The surface this nanobody covered lay mostly at the C-terminal end of bacterial small ribosomal subunit protein uS15, where a helix gives way to a loop, with a few outlying contacts on other helices. Every structure and outcome here was a model's prediction, and none was measured at the bench.

The target sequence: MPILKERKWELIRSFQHHDKDTGSPEVQIAILTERINKLTEHMKQNKKDLHSRRGLIAMVNKRKALLDYLKRKNYQKYLEVSEKLNLRVKN

The starting nanobody: QVQLVESGGGLVQAGGSLRLSCAASGFTFSSQRMRWYRQAPGKEREWVAAIKSDGSRTYYADSVKGRFTISRDNAKNTVYLQMNSLKPEDTAVYYCNVVLEVGDYLNINYWGQGTQVTVSA

In silico complex, binder last:
């Protein structure tokens, strides 16, 4: 498993608007960020793992698409997610 | 090398004030968004405030709005956190942060060593 069930629920609760909000862009971005961070650490020690590199690029692109969507739909929420997850915000 | 050095922490009674400073070096400070975070014992680090590279916009966590003010002096490569009306709940190690782009798809968080703020009842 890429992340523990308990960790996944912690991330869901920290970003949800209410208890049943499990698929929002904010939640998806948080889960992707956790997976990206874990895979990045793996790749520091296994630089020739081409399958992991392709998976990392795919996850980063998916997260970027969700962040771009959130930025267009709700800029305030985009900033909050980015600050909470320590993501780069230009400017 | 990127370096962030926080200072100005200390012990203060509830209702008091402190001003934190973060001296930055090793990157183009005036082009970067700067942030403050804090971490209380046994808790996850939480975001406190952010400021745009030119100082034109500031952002705050709900828990500190109206009490804390983030500012910067780009001539001195320094970011500040003015903390007023302090509460025991504000007790934490406060960290300065910058996120730099170092390659395609790669951003790195840099943190200072932190400065302890303790607010007594």
């Amino acid at each position: 498993m890429p992340i523990l069930k308990e960790r996944k629920w912690e991330l869901i609760r920290s970003f949800q608007h209410h208890d049943k909000d499990t698929g929002s862009p904010e939640v998806q971005i948080a889960i992707l960020t956790e997976r990206i961070n874990k895979l990045t650490e793996h790749m520091k020690q296994n630089k020739k793992d081409l399958h992991s590199r392709r998976g990392l690029i795919a996850m980063v692109n998916k997260r970027k698409a969700l962040l771009d969507y959130l930025k267009r739909k709700n800029y305030q929420k985009y900033l909050e997610v980015s600050e909470k997850l320590n993501l780069r915000v230009k400017n | 090398q990127v370096q962030l050095v926080e200072s100005g922490g200390g012990l203060v009674q509830a209702g008091g004030s402190l001003r934190l400073s973060c001296a930055a070096s090793g990157f183009t400070f005036s082009s970067q968004r700067m942030r403050w975070y804090r971490q209380a014992p046994g808790k996850e680090r939480e975001w406190v405030a952010a400021i745009k590279s030119d100082g034109s916009r500031t952002y705050y966590a709900d828990s500190v709005k109206g009490r804390f003010t983030i500012s910067r002096d780009n001539a001195k490569n320094t970011v500040y956190l003015q903390m007023n009306s302090l509460k025991p709940e504000d007790t934490a190690v406060y960290y300065c942060n910058v996120v730099l782009e170092v390659g395609d798809y790669l951003n790195i968080n840099y943190w200072g060593q932190g400065t302890q703020v303790t607010v007594s009842a």

Residues are numbered sequentially along each chain, without an antibody numbering scheme. At the start, the nanobody's Arg33 and Arg35, in CDR1, formed salt bridges with the target's Glu83. CDR2 touched the target's Leu79 and terminal Asn91, while CDR3 lay along Asn86 and Arg88 and reached Val60. Each variant was made from the best design so far, the working design, and compared with it.

The first variant, Asp104Ala/Asn107Asp in CDR3, scored above the starting design. Position 104 had no steady contact in either form. Asn107 had rested against the target's Arg88, and aspartate added a salt bridge there, as did the binder's Glu101, although two hydrogen bonds to Arg88 disappeared. Charge pairing was the likely benefit, but neither replacement was tested alone. Both were carried forward.

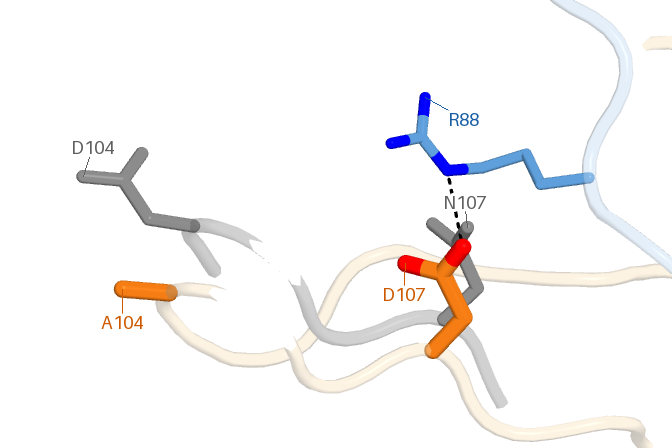
Asn107Asp and Asp104Ala with the target's Arg88, showing old side chains in gray, new ones in orange and target residues in blue. Only one of the repeated predictions is pictured each time, with dashes for its possible hydrogen bonds; the discussion ignores those that don't recur across predictions.

With Arg33Ala/Arg35Ala/Val99Glu, computed binding fell sharply. The model could no longer place the nanobody with confidence, so there were no new contacts to read. The alanines removed both partners of the target's Glu83, while glutamate put a charge where CDR3's Val99 had packed against Arg88. Any of these might have been responsible.

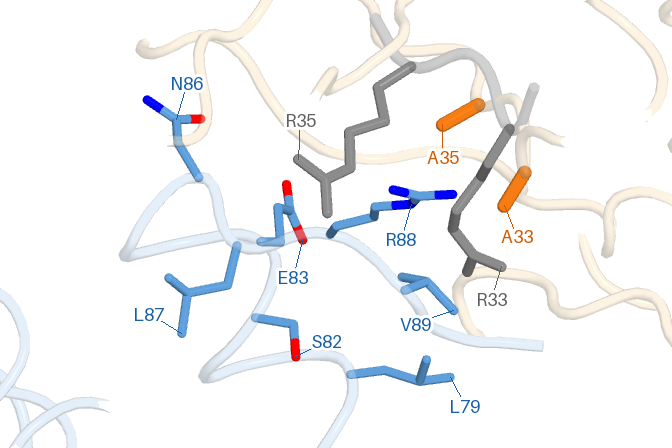
Arg33Ala and Arg35Ala near the target's Glu83, Leu87 and Val89.

Val99Leu alone scored far below the working design. Valine had fitted against the target's Arg88, but leucine left no reliable pose. Both are hydrophobic, which suggested a problem of shape: leucine is longer and branches farther from the backbone.

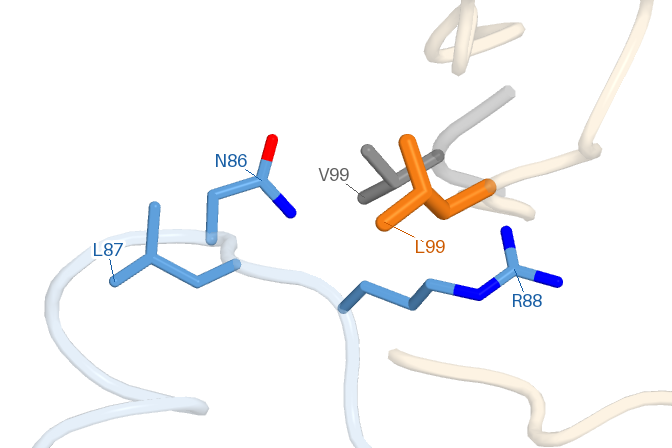
Val99Leu beside the target's Asn86, Leu87 and Arg88.

Arg33Trp also sent computed binding steeply down, with the pose unresolved. Arginine had paired with the target's Glu83 and leaned on Val89. A rigid, neutral ring could supply packing surface, but could not replace the salt bridge.

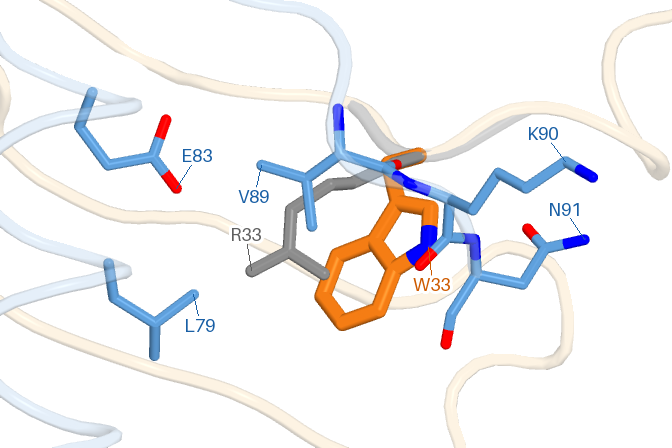
Arg33Trp, laid onto the earlier design's pose, near the target's Glu83 and Val89.

Next came Arg35Ile, which scored far lower and left the docking uncertain. Arg35 had packed against the target's Glu83, paired with its charge and hydrogen-bonded to the backbone of Leu87. Isoleucine's short hydrocarbon side chain could make neither polar link, a plausible reason for the drop.

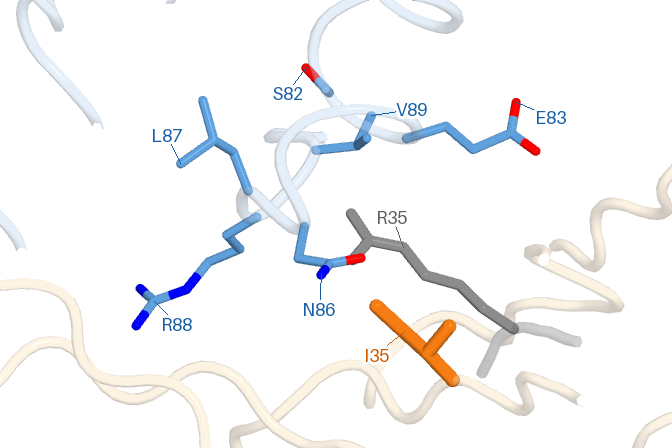
Arg35Ile near the target's Glu83 and Leu87.

For Ser53Asn/Tyr105Leu/Ile108Ala, computed binding went up. In CDR2, serine's hydrogen bond to the target's Asn91 gave way to a backbone-to-backbone bond and packing. Tyr105 had touched the target's Ile57 and Val60, whereas leucine kept only Val60, a suitably nonpolar partner. Position 108 had no steady contact before or after, and the binder's Val99 gained packing on Leu87. The credit could not be divided, and all three entered the working design.

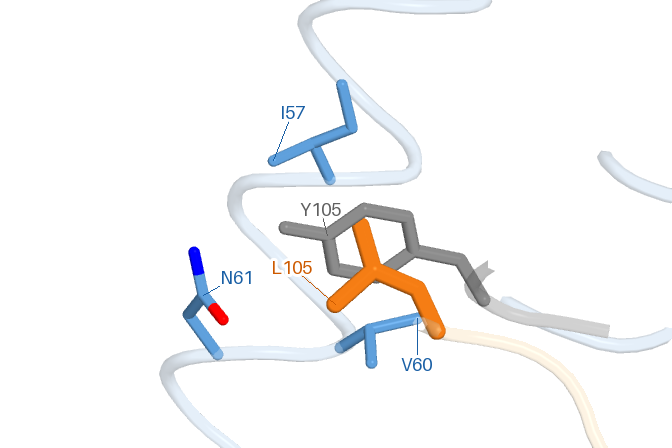
Tyr105Leu beside the target's Ile57, Val60 and Asn61.

Arg33Lys scored far below this new working design, without a dependable pose. Lysine preserved the positive charge, so charge alone was apparently insufficient. Arginine's longer reach and flat guanidinium group may have let it bridge to the target's Glu83 while lying against Val89 and Asn91.

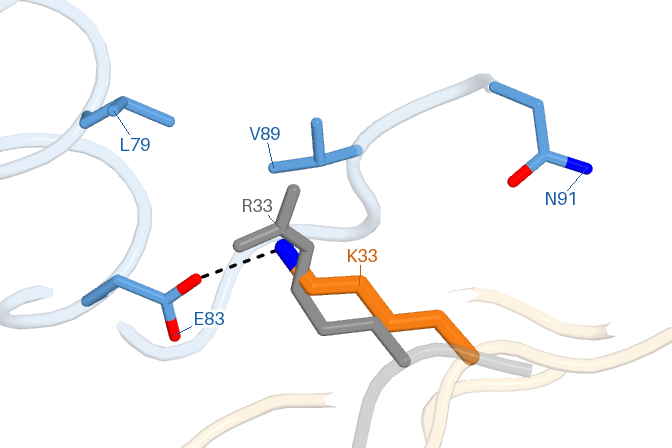
Arg33Lys near the target's Glu83, Val89 and Asn91.

Computed binding dropped heavily for Arg33Lys/Tyr59Phe/Val99Leu, and again no pose was trustworthy. The replacements at 33 and 99 had each done this separately. Little could therefore be learned about removing the hydroxyl from CDR2's Tyr59, which had rested on the target's Leu79.

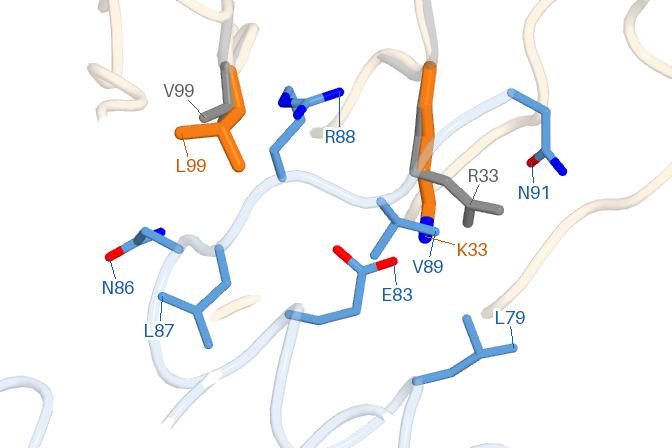
Arg33Lys and Val99Leu, laid onto the earlier design's pose, near the target's Glu83, Leu87 and Arg88.

Ala50His/Leu105Ile/Asp107Glu scored about level with the working design. In CDR2, Ala50 had only grazed the target's Glu83, while histidine packed against it and made a hydrogen bond. Ile105 touched the target's Ile57 instead of Val60, and Glu107 traded the salt bridge with Arg88 for a bond to its backbone. The binder gained hydrogen bonds elsewhere but lost Arg33's salt bridge and Asn53's backbone bond. Gains and losses seemed to cancel, and the variant was not kept.

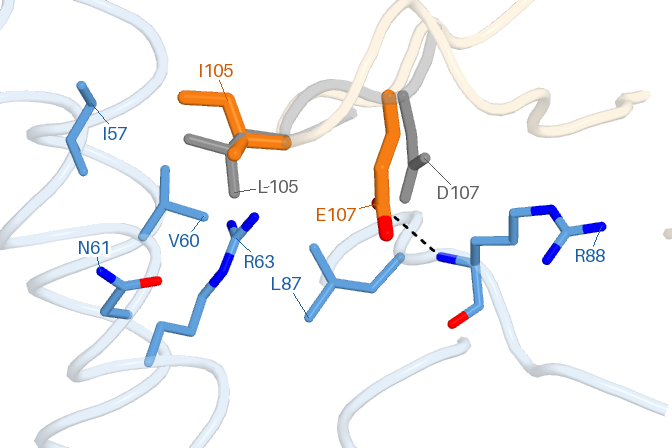
Leu105Ile and Asp107Glu with the target's Ile57, Val60 and Arg88.

Tyr59Lys/Val99Gln brought a large fall in computed binding and no settled placement. Tyrosine had packed on the target's Leu79, and valine on Leu87 and Arg88. Both sites now held flexible, polar side chains, probably poor partners for leucines, though their effects could not be separated.

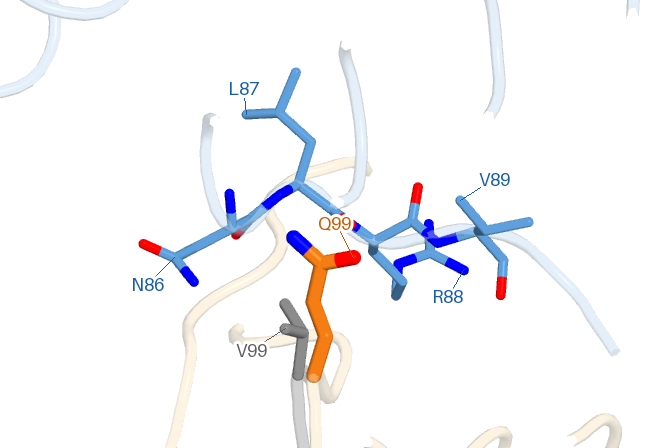
Val99Gln, laid onto the earlier design's pose, near the target's Leu87 and Arg88.

Val99Ser scored below the working design. Serine still touched the target's Arg88 but lost Leu87, and the binder's Glu101 and Asp107 both lost their salt bridges to Arg88. Valine's bulk may thus have helped hold that arginine where the two acids could reach it.

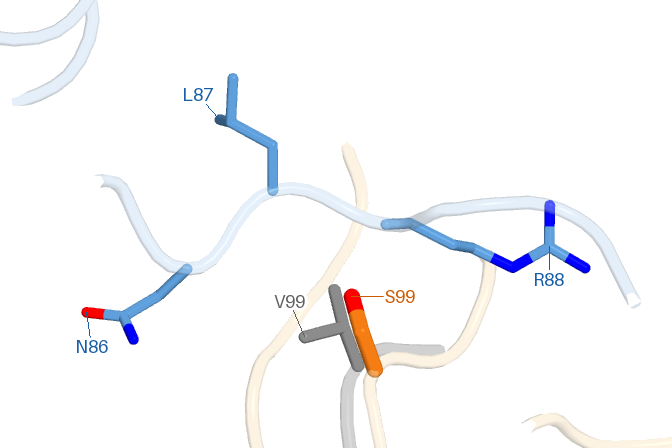
Val99Ser beside the target's Asn86, Leu87 and Arg88.

With Asn53Ala/Asp107Arg, computed binding went far down and the model found no convincing pose. Alanine trimmed the side chain that had packed on the target's Asn91, and arginine put a positive charge where aspartate had paired with Arg88. Repulsion was a reasonable suspect, but this variant did not isolate it.

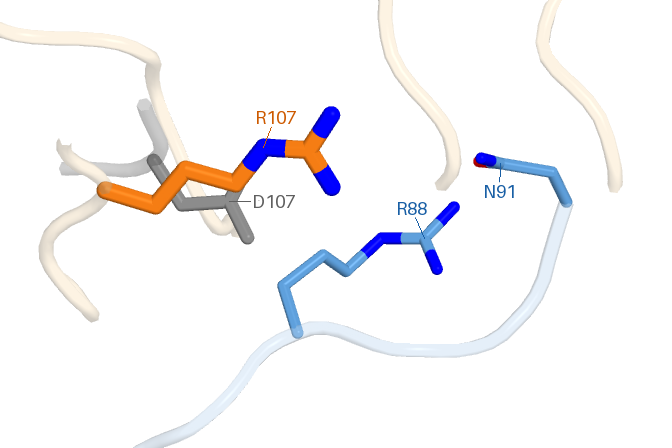
Asp107Arg with the target's Arg88 and Asn91.

Asn109Ser, in CDR3, scored above the working design and was carried forward. Asparagine had hydrogen-bonded to the backbone of the target's Asn86. Serine bonded to Asn86 too, while the binder's Asn97 gained a hydrogen bond and Val99 gained packing with that same residue. The smaller polar side chain perhaps let its neighbors close in.

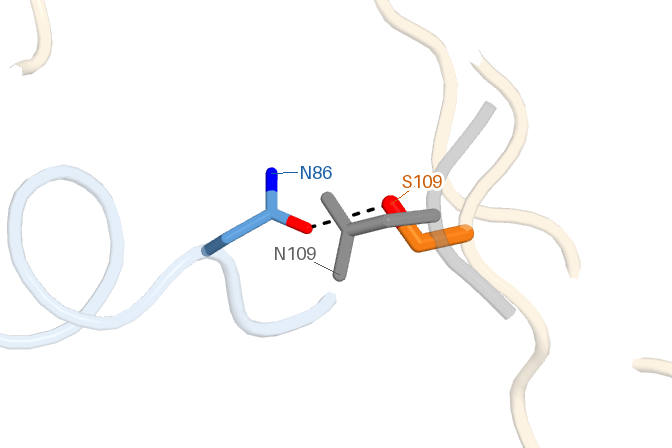
Asn109Ser beside the target's Asn86.

Arg33His/Arg35His lowered computed binding greatly, leaving the pose in doubt. Histidine is shorter than arginine and mostly uncharged at neutral pH, so the pair was unlikely to sustain the two salt bridges to the target's Glu83.

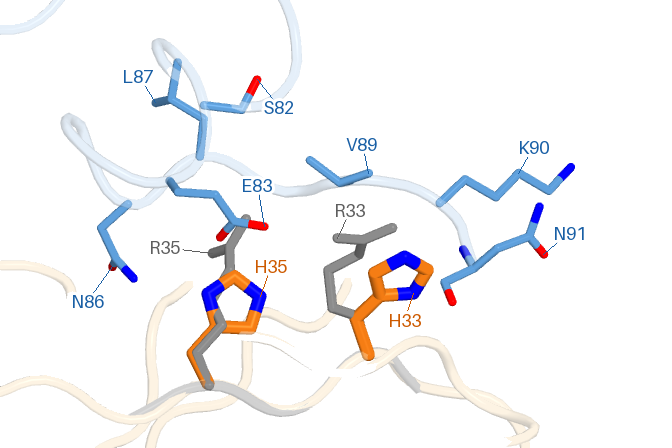
Arg33His and Arg35His, laid onto the earlier design's pose, near the target's Glu83, Leu87 and Val89.

Arg35Tyr/Lys52Arg/Asn53Lys scored far below the working design and could not be placed reliably. It removed a salt bridge to the target's Glu83 and altered both CDR2 residues that had lain against Asn91, so the cause was ambiguous.

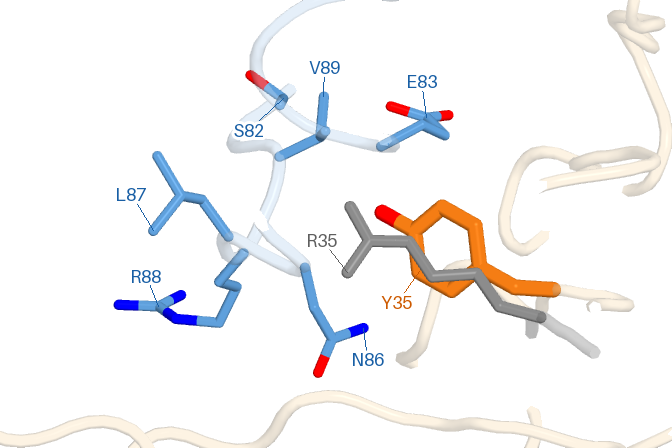
Arg35Tyr, from the triple variant, near the target's Glu83 and Leu87.

Arg35Tyr by itself also drove computed binding far down. Here the contacts could be read: tyrosine still packed on the target's Glu83, but made neither the salt bridge nor the bond to Leu87's backbone. The binder's Arg33 lost its own salt bridge, and Asn53 its backbone bond to Asn91, although Ser31 gained one. Arg35 appeared to support its neighbors' contacts as well as its own.

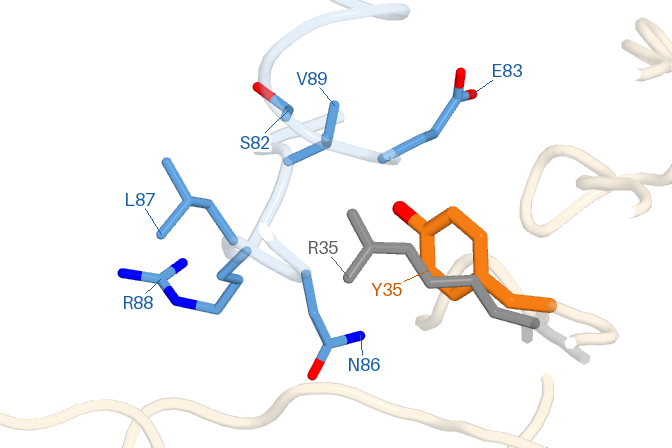
Arg35Tyr alone, near the target's Glu83, Asn86 and Leu87.

Val99Ala/Leu100Ala scored lower than the working design. Valine had packed on the target's Asn86 and Arg88, and alanine reached only Arg88. Position 100 merely brushed Arg88 in either form. Lost packing at 99 was the likelier cause, in line with the serine result, though Leu100 might have helped shape CDR3.

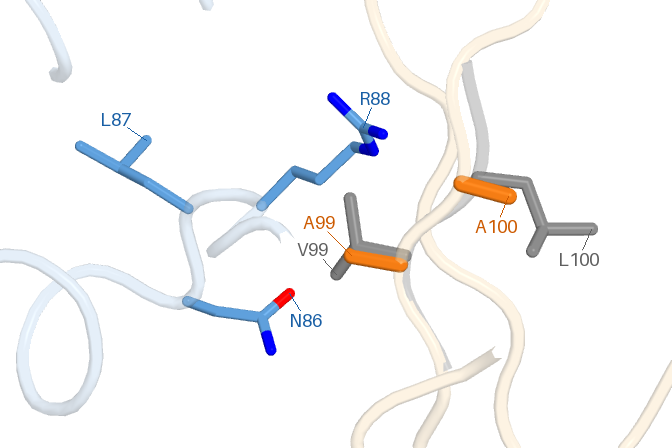
Val99Ala and Leu100Ala beside the target's Asn86, Leu87 and Arg88.

For Ala50Asn/Val99Glu/Leu105Tyr, computed binding fell a long way, and no pose held up. Asparagine added bulk beside the target's Glu83, and tyrosine returned to the position facing Val60. Glutamate at 99 might have seemed a natural partner for Arg88, but it was the main suspect, since every variant that replaced this valine scored lower.

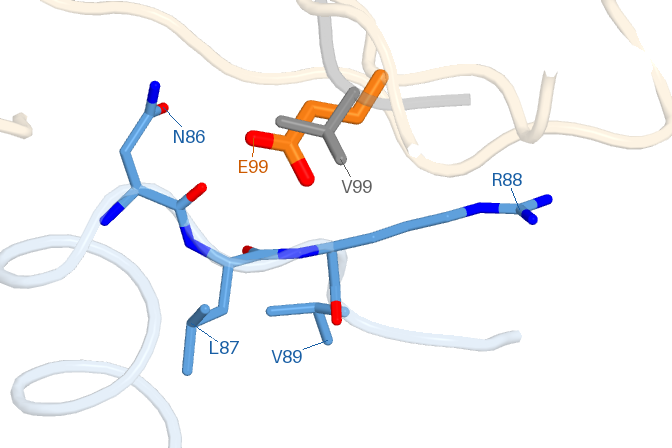
Val99Glu near the target's Asn86, Leu87 and Arg88.

The best design overall was therefore the one completed by Asn109Ser, carrying Ser53Asn/Asp104Ala/Tyr105Leu/Asn107Asp/Ile108Ala/Asn109Ser. It scored far above the start, with a confidently predicted interface.

Its sequence: QVQLVESGGGLVQAGGSLRLSCAASGFTFSSQRMRWYRQAPGKEREWVAAIKNDGSRTYYADSVKGRFTISRDNAKNTVYLQMNSLKPEDTAVYYCNVVLEVGALLDASYWGQGTQVTVSA

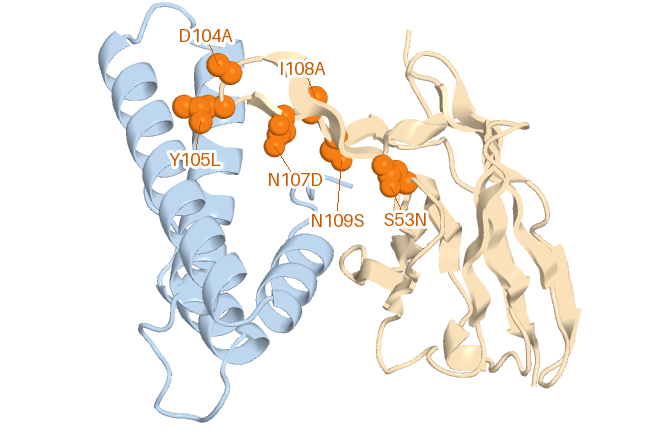
The whole final complex, with the target in pale blue, the binder in pale orange and side chains that differ from the start as orange spheres.

Taken together, the predictions favored a binder that answered two opposite charges on the target. Glu83 was best met by arginines at binder positions 33 and 35, and Arg88 by the acids Glu101 and Asp107, with a compact, hydrophobic valine at 99 packed beside it. The target's Asn86 suited a small hydrogen-bonding serine at 109, supported by Asn97 and the framework's Tyr37 and Trp111. At the edges, the binder's Leu105 covered Val60, Tyr59 covered Leu79, and Lys52 and Asn53 met Asn91, though none of these was tested singly. The predictions argued against replacing either arginine, even with lysine at 33, against anything larger, smaller or more polar at 99, and, less certainly, against a positive charge at 107.